User: The target is a bacterial protein of the thioesterase superfamily, possibly a single domain of it: MTLQPGLTGTATLVVAEADTALFLGSGDVPVLATPKVVLLAEQAAVSACDGHLPEGRTTVGYRVQLDHLAPTATGGSVTAEATLRTIEGRRLTFVVSVKDHRGLVAAGRLTRVVVERDRFLGNAGGE

The starting design is a 93-residue minibinder: PSPEVMRTLRRLKRRQDIPLDQILEVADRAEAEVRAESGGKNLEPKWLARSKANPRFQKLNRQFVSARFQFVAVARKNGLDPADPKLLWALAQ

A model of the two together, with the target as the first chain:
Amino acid sequence: MTLQPGLTGTATLVVAEADTALFLGSGDVPVLATPKVVLLAEQAAVSACDGHLPEGRTTVGYRVQLDHLAPTATGGSVTAEATLRTIEGRRLTFVVSVKDHRGLVAAGRLTRVVVERDRFLGNAGGE
Amino acid sequence: PSPEVMRTLRRLKRRQDIPLDQILEVADRAEAEVRAESGGKNLEPKWLARSKANPRFQKLNRQFVSARFQFVAVARKNGLDPADPKLLWALAQ
């Protein structure tokens, strides 16, 4: 129920054609697209918080600092791991690694902000 | 899992995490160096390439890969999922 440094989450993806830069239009090469790597890293960070937030609270993305270091072909399995390192008020900083069978695919830091779900949605929709 | 297996997994997890932290420091330094050279302009592709060419980065990446391979092997040999968040939390304690 409580956020604390050391909380860890993961997310795994087996790369399909639909996950490639070629398919998504973020490039012309049929390898795992950088936006999908970012998504997987954010999913890992969300997973790290699961069950540790007060009722009515969620997290939203704030900053992504991720280096996409190596390509992964279709059929490859990639796993993102996010570990909560610091809590500064409502600001959460995670260290992230994304890995496949060869090693490190991406690394960096994510920042997410704890918000009241209903208040945040009201601001986005004007209500 | 036995206390012995958990002790081994914790050691191997630290052998991934320490090089990962140092890889991020190399990336931070590469960014600072590129900014100084370029007067603060148009920097991201240059510092990624610089990080990857850095001998220290390459050494840390090899250390990470070696520790990761062993961690996955030990976890799987003992019927554990190396990506299980409950396991990873227990190892980070």
């Amino acid at each position: 129920m409580t956020l604390q440094p050391g909380l860890t989450g993961t997310a795994t993806l087996v790369v399909a054609e639909a996950d490639t830069a070629l398919f998504l239009g973020s490039g012309d090469v049929p390898v795992l697209a950088t936006p999908k790597v970012v998504l997987l890293a954010e999913q890992a960070a969300v997973s790290a918080c699961d069950g540790h937030l007060p009722e009515g609270r969620t997290t939203v993305g704030y900053r992504v600092q991720l280096d996409h270091l190596a390509p992964t072909a279709t059929g490859g399995s990639v796993t993102a791991e996010a570990t909560l390192r610091t809590i500064e008020g409502r600001r959460l900083t995670f260290v992230v690694s994304v890995k496949d069978h060869r090693g490190l695919v991406a690394a960096g830091r994510l920042t997410r902000v704890v918000v009241e779900r209903d208040r945040f949605l009201g601001n986005a929709g004007g209500e | 899992p036995s206390p012995e297996v958990m002790r081994t997994l914790r050691r191997l997890k630290r052998r991934q995490d320490i090089p990962l932290d140092q890889i991020l420091e190399v990336a931070d330094r590469a960014e600072a160096e590129v900014r100084a050279e370029s007067g603060g302009k148009n920097l991201e592709p240059k510092w990624l390439a610089r990080s990857k060419a850095n001998p220290r980065f390459q050494k840390l990446n090899r250390q990470f890969v070696s520790a990761r391979f062993q961690f996955v092997a030990v976890a799987r040999k003992n019927g554990l999922d190396p990506a299980d968040p409950k396991l990873l939390w227990a190892l980070a304690q």

Where does it sit?

Model: Its four helices meet a set of target strands and their adjoining loops. The site mixes hydrophobic target residues, such as Leu69, Val95 and Leu104, with charged ones, including Asp67, Glu81, Arg85, Lys99 and Arg109. Every structure and outcome here comes from computation, with none measured in an experiment. Each candidate is made from, and compared with, the best design so far, called the incumbent.

User: What does p.Trp47Lys do in the binder's second helix?

Model: It is expected to help greatly. The tryptophan only grazes target Asp67, whereas the lysine forms a salt bridge with it. A flexible, positive side chain probably suits this acidic spot better than a bulky ring, especially with the binder's own Glu44 close to the same aspartate. This candidate becomes the incumbent.

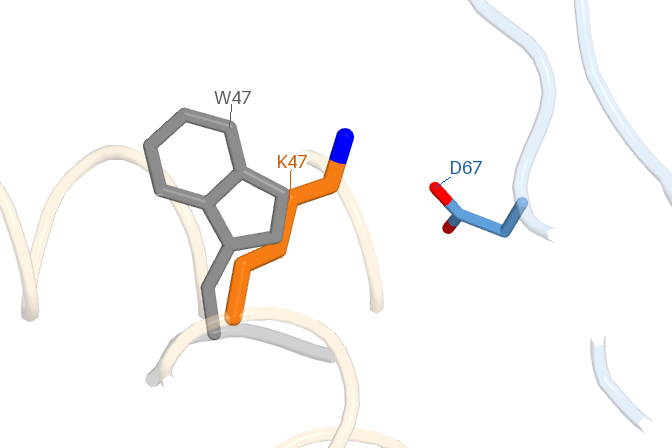
The p.Trp47Lys replacement beside target Asp67, with the old side chain in gray, the new one in orange and the target residue in blue. In every panel, a dashed line is a polar contact in that particular model; only those that persist from model to model count as bonds in the text.

User: With Lys47 in place, what about p.Arg68Tyr in the third helix?

Model: That is expected to hurt. Binder Arg68 rests against target Lys99 despite their like charges, and tyrosine keeps the contact without the charge. Elsewhere, binder Glu44 is no longer close to target Asp67, but Lys47 also loses its salt bridge there, which may outweigh any relief from repulsion. Arg68 stays.

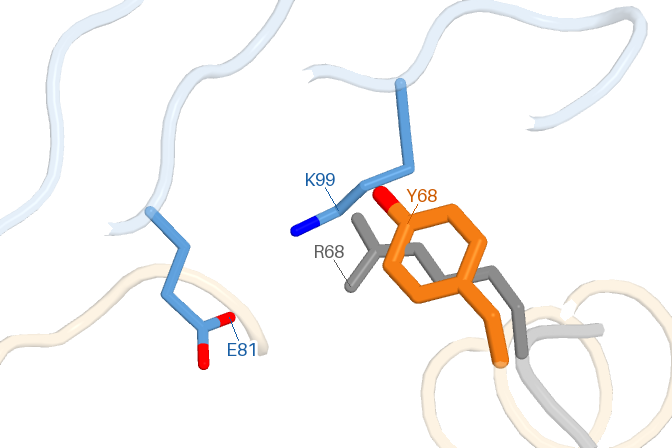
The p.Arg68Tyr replacement with target Glu81 and Lys99.

User: And p.Phe64Asn, in the same helix?

Model: Expect it to hurt badly. The phenylalanine lies against target Lys99 and Leu104, and with asparagine the binder cannot be placed reliably. A small polar amide presumably cannot cover the leucine and the lysine's hydrocarbon stem as the ring does.

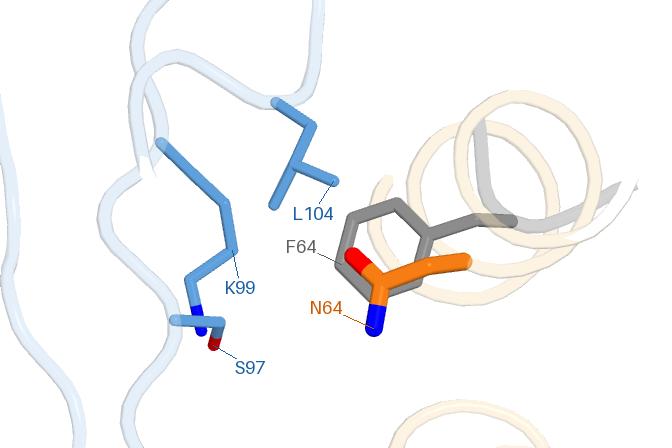
The p.Phe64Asn replacement overlaid on the incumbent's pose, with target Ser97, Lys99 and Leu104.

User: How does p.Arg68Glu fare?

Model: It is expected to hurt considerably. Glutamate stays against target Lys99 and turns the like-charge pairing into a salt bridge, while binder Phe64 gains contact with target Ser97. Binder Lys13 now lies near Lys99, a possible cost, but the contacts do not really explain so large a setback. An added salt bridge does not guarantee a better design.

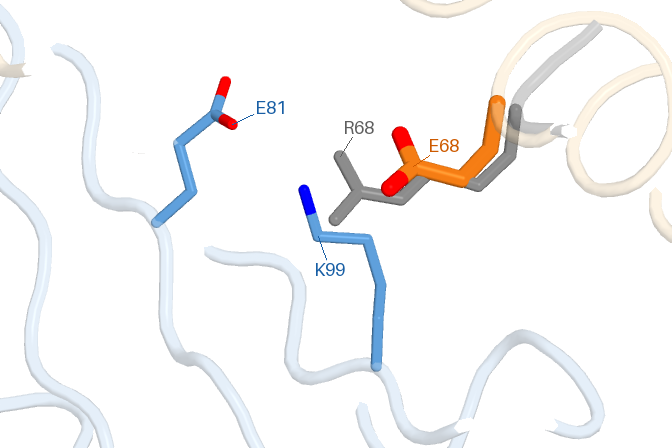
The p.Arg68Glu replacement with target Glu81 and Lys99.

User: What happens with p.Lys13Ala in the first helix?

Model: This candidate is expected to hurt severely. Binder Lys13 forms a salt bridge with target Glu81, and the alanine version has no dependable docking arrangement. The lysine may also offset binder Asp17, whose negative charge sits near that same glutamate.

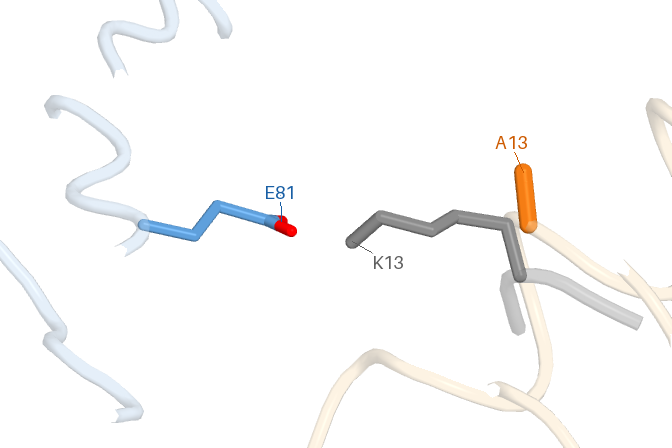
The p.Lys13Ala replacement overlaid on the incumbent's pose, with target Glu81.

User: What about p.Pro85Val in the fourth helix?

Model: It is expected to hurt a great deal. The proline only brushes target Thr8 and Thr10, yet with valine the binder's placement becomes uncertain. Such light contacts explain little. Proline restricts the backbone, so its job may be to shape this end of the helix.

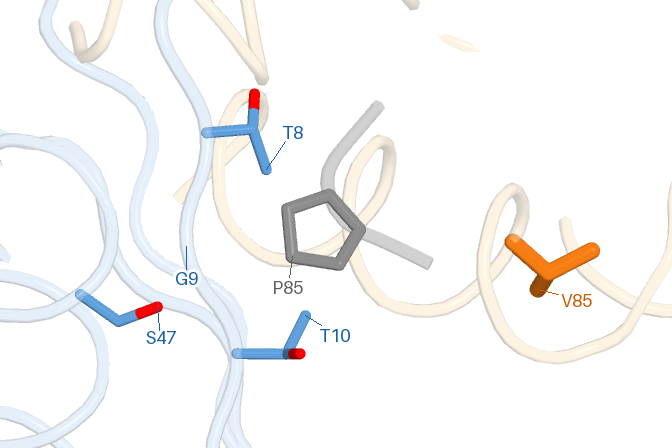
The p.Pro85Val replacement overlaid on the incumbent's pose, with target Thr8, Gly9, Thr10 and Ser47.

User: And p.Asp28Glu in the first helix?

Model: Although chemically conservative, it is expected to hurt substantially. Both acids form a salt bridge with target Arg109, but with glutamate, binder Leu24 loses its contact with that arginine. The extra methylene may hold the charge pair in a geometry that disturbs the neighboring packing.

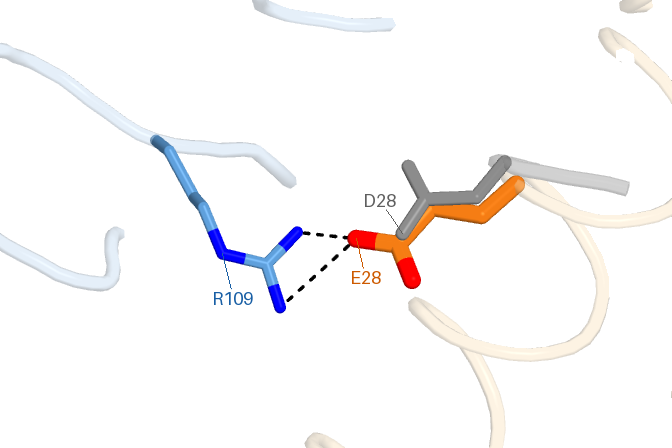
The p.Asp28Glu replacement with target Arg109.

User: What comes of p.Asp21Phe/p.Ala27Val, both in that helix?

Model: Together they are expected to hurt greatly. Binder position 21 trades a salt bridge with target Arg85 for hydrophobic contact with Val95, while position 27 still only skims target Asp67. The binder gains contacts with target Leu69 and Leu104, but its Leu20 leaves Val95 and its Leu24 leaves target Gly108 and Arg109. The lost bridge and shifted packing are plausible causes, though neither replacement can be blamed alone.

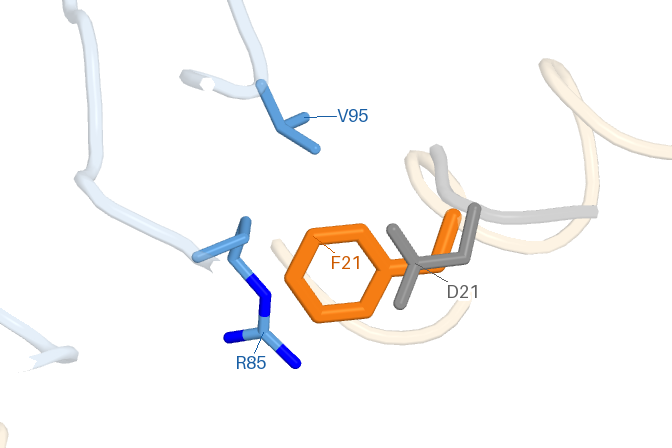
The p.Asp21Phe replacement with target Arg85 and Val95.

User: How about p.Leu20Pro/p.Asp21Asn?

Model: This pair is also expected to hurt badly, and it yields no trustworthy model of the complex. In the incumbent, Leu20 nestles against target Val95 and Ser97, and Asp21 pairs with target Arg85. Proline tends to disrupt a helix and asparagine lacks the charge for that pairing, so either or both could be responsible.

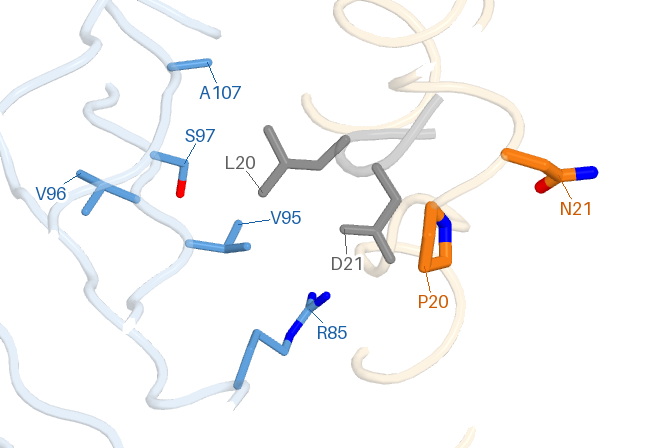
The p.Leu20Pro/p.Asp21Asn replacements overlaid on the incumbent's pose, with target Arg85, Val95, Val96, Ser97 and Ala107.

User: What does p.Leu24Arg do, a turn further along?

Model: It is expected to hurt severely. The leucine covers target Val95, Ala107, Gly108 and Arg109, and no convincing placement emerges with arginine. The likely trouble is a long, charged group entering a largely nonpolar patch beside another positive charge.

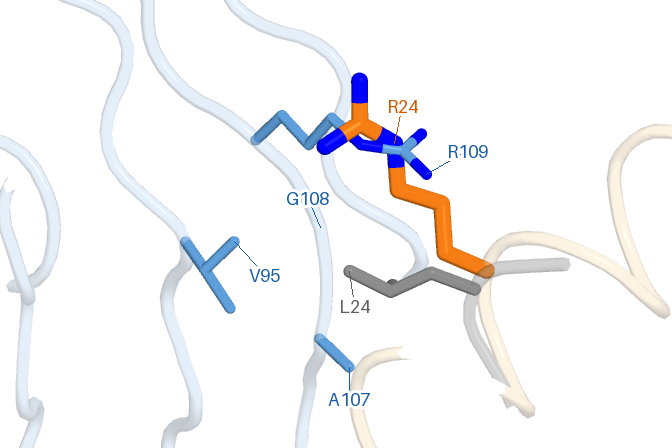
The p.Leu24Arg replacement overlaid on the incumbent's pose, with target Val95, Ala107, Gly108 and Arg109.

User: And p.Phe57Gln/p.Phe64Ile in the third helix?

Model: Expect the combination to hurt a great deal. Binder Phe57 leans on target Leu69, and Phe64 on target Lys99 and Leu104. With both rings gone, the binder's position is unresolved. Lost hydrophobic coverage is a reasonable explanation, but this candidate cannot separate the two effects.

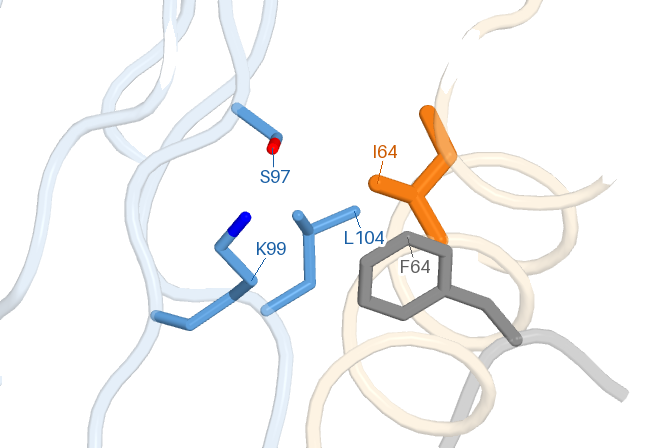
The p.Phe64Ile replacement from the paired candidate overlaid on the incumbent's pose, with target Ser97, Lys99 and Leu104.

User: What about p.Phe64Ile alone?

Model: By itself it is still expected to hurt greatly, leaving the docking uncertain even with binder Phe57 present. Since both asparagine and isoleucine fare poorly, hydrophobicity alone seems insufficient here. The reach and flat face of the ring probably matter for spanning target Lys99 and Leu104.

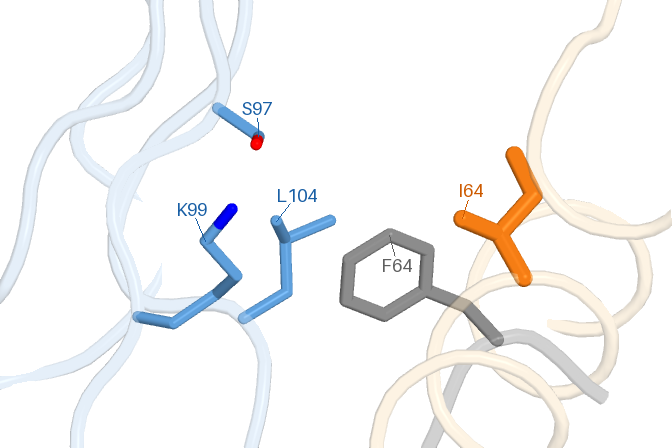
The lone p.Phe64Ile replacement overlaid on the incumbent's pose, with target Ser97, Lys99 and Leu104.

User: How does p.Ala32Val in the first helix turn out?

Model: It is expected to hurt considerably. Neither residue touches the target consistently, and the only contact lost is the packing of binder Ala83 against target Thr10. That hardly explains the result. Valine is bulkier and less suited to helices, so it may disturb the binder's own fold.

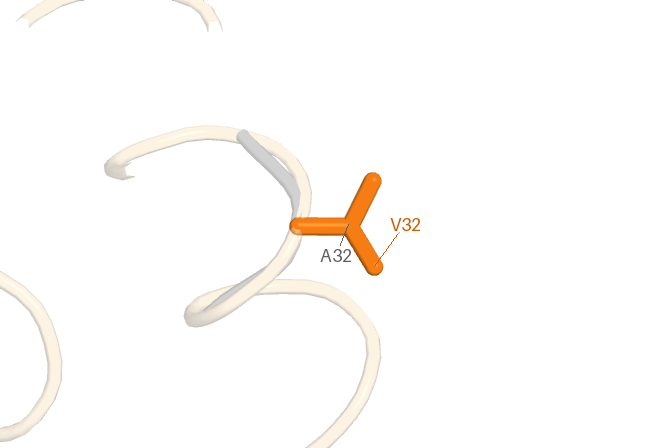
The p.Ala32Val replacement, with no target residue near enough to draw.

User: And p.Pro85Tyr?

Model: That is expected to hurt badly. The proline's light touch on target Thr8 and Thr10 gives way to a complex that cannot be modelled with confidence. A large aromatic residue and the smaller valine thus behave alike, which supports the inference that proline's backbone geometry matters.

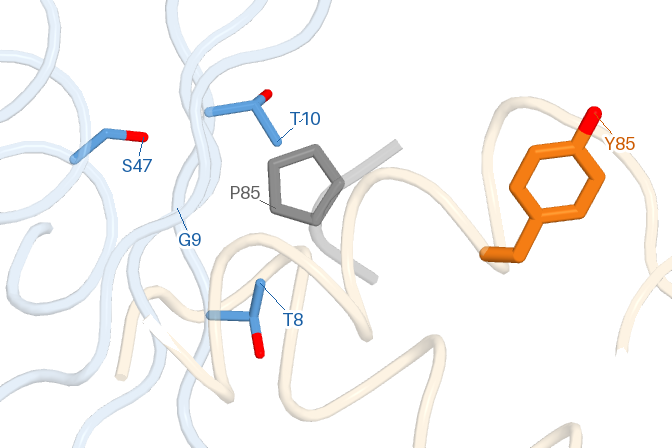
The p.Pro85Tyr replacement overlaid on the incumbent's pose, with target Thr8, Gly9, Thr10 and Ser47.

User: What does p.Val65Asn do in the third helix?

Model: It is expected to help. Valine makes only glancing contact with the target loop of Arg102, Gly103 and Leu104. Asparagine settles against Gly103 and hydrogen-bonds to the backbone of Leu104. Its amide can satisfy an exposed backbone group as valine's side chain cannot, which probably explains the gain. The new incumbent carries Lys47 and Asn65.

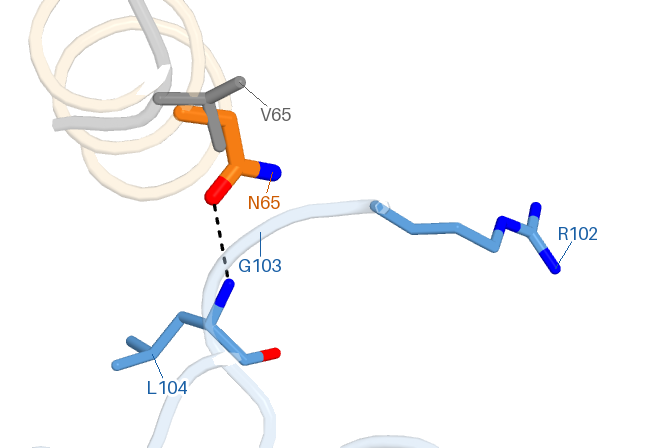
The p.Val65Asn replacement with target Arg102, Gly103 and Leu104.

User: What about p.Glu44Gln in the second helix?

Model: It is expected to make little difference. Glutamine replaces the like-charge approach to target Asp67 with a hydrogen bond, and binder Phe69 gains contact with target Arg102. These changes look favorable, but binder Lys47 may already compensate for the repulsion. The incumbent keeps Glu44.

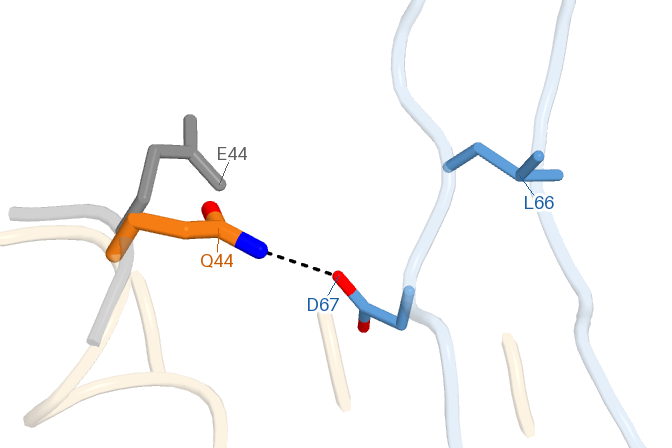
The p.Glu44Gln replacement with target Leu66 and Asp67.

User: How does p.Leu88Tyr fare in the fourth helix?

Model: This one is expected to hurt. Leucine sits against target Thr8 and Glu81, whereas tyrosine meets Thr10 and Thr79. The backbone hydrogen bond from binder Ala83 moves from target Thr10 to Thr12, and binder Trp89 loses target Leu7. The larger ring seems to shift this region along the strand, and new contacts with target Gly103 apparently do not make up for it. Leu88 stays.

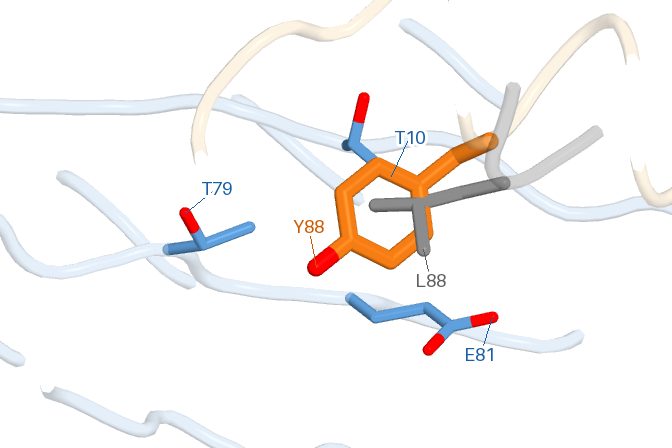
The p.Leu88Tyr replacement with the old binder overlaid on the new pose, beside target Thr10, Thr79 and Glu81.

User: And p.Ser51Ile/p.Trp89Asn, in the second and fourth helices?

Model: Together they are expected to help. Binder Ser51 has no consistent target contact, while isoleucine lightly meets target Asp67 and Leu69. Binder Trp89 lies across target Gln4, Gly6 and Leu7, whereas asparagine rests on Thr8 and hydrogen-bonds to its backbone. Binder Phe69 also gains contact with target Arg102. The backbone bond and the added nonpolar surface at position 51 may both contribute, so neither gets sole credit. Both enter the incumbent.

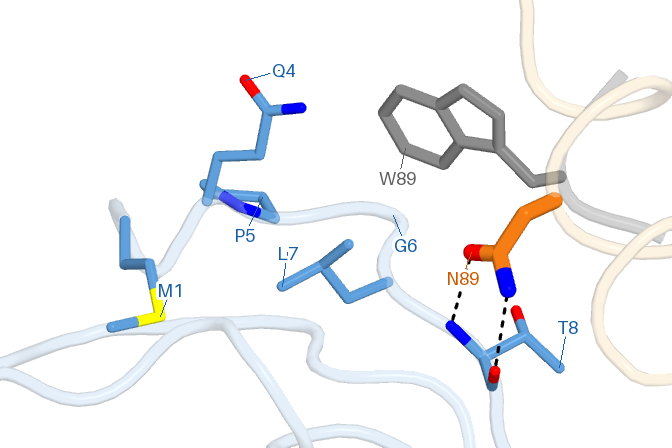
The p.Trp89Asn replacement with target Met1, Gln4, Pro5, Gly6, Leu7 and Thr8.

User: Which design is best overall?

Model: The one carrying p.Trp47Lys/p.Ser51Ile/p.Val65Asn/p.Trp89Asn. It is predicted to be far better than the start, with a confidently modelled interface. Its sequence is: PSPEVMRTLRRLKRRQDIPLDQILEVADRAEAEVRAESGGKNLEPKKLARIKANPRFQKLNRQFNSARFQFVAVARKNGLDPADPKLLNALAQ

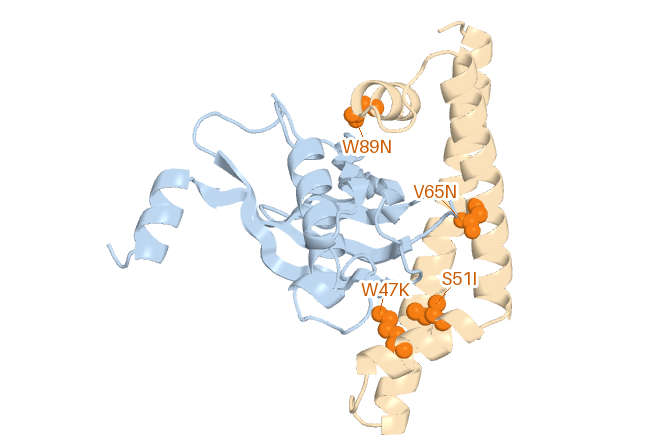
The whole final complex, with the target in pale blue, the binder in pale orange and side chains that differ from the start as orange spheres.

User: What does this target want from a binder?

Model: The predictions favor hydrophobic contacts of the proper shape: binder Leu20 and Leu24 over the strands around target Val95, an aromatic Phe64 across target Lys99 and Leu104, and a compact Leu88 by target Thr8. Binder Leu48, Lys52 and Phe57 surround target Leu69, though their individual contributions are not isolated.

Around these, they favor complementary charges, with binder Lys13 and Lys47 facing target Glu81 and Asp67, and the short acids Asp21 and Asp28 facing target Arg85 and Arg109. They also favor amides that reach the target's backbone, namely Asn65 and, in company with Ile51, Asn89.

They argue against charge at binder position 24, loss of the ring at 64 or the lysine at 13, and extra bulk at 28, 32 or 88. They also favor keeping Pro85 and Arg68, even though one hardly meets the target and the other sits beside a like charge.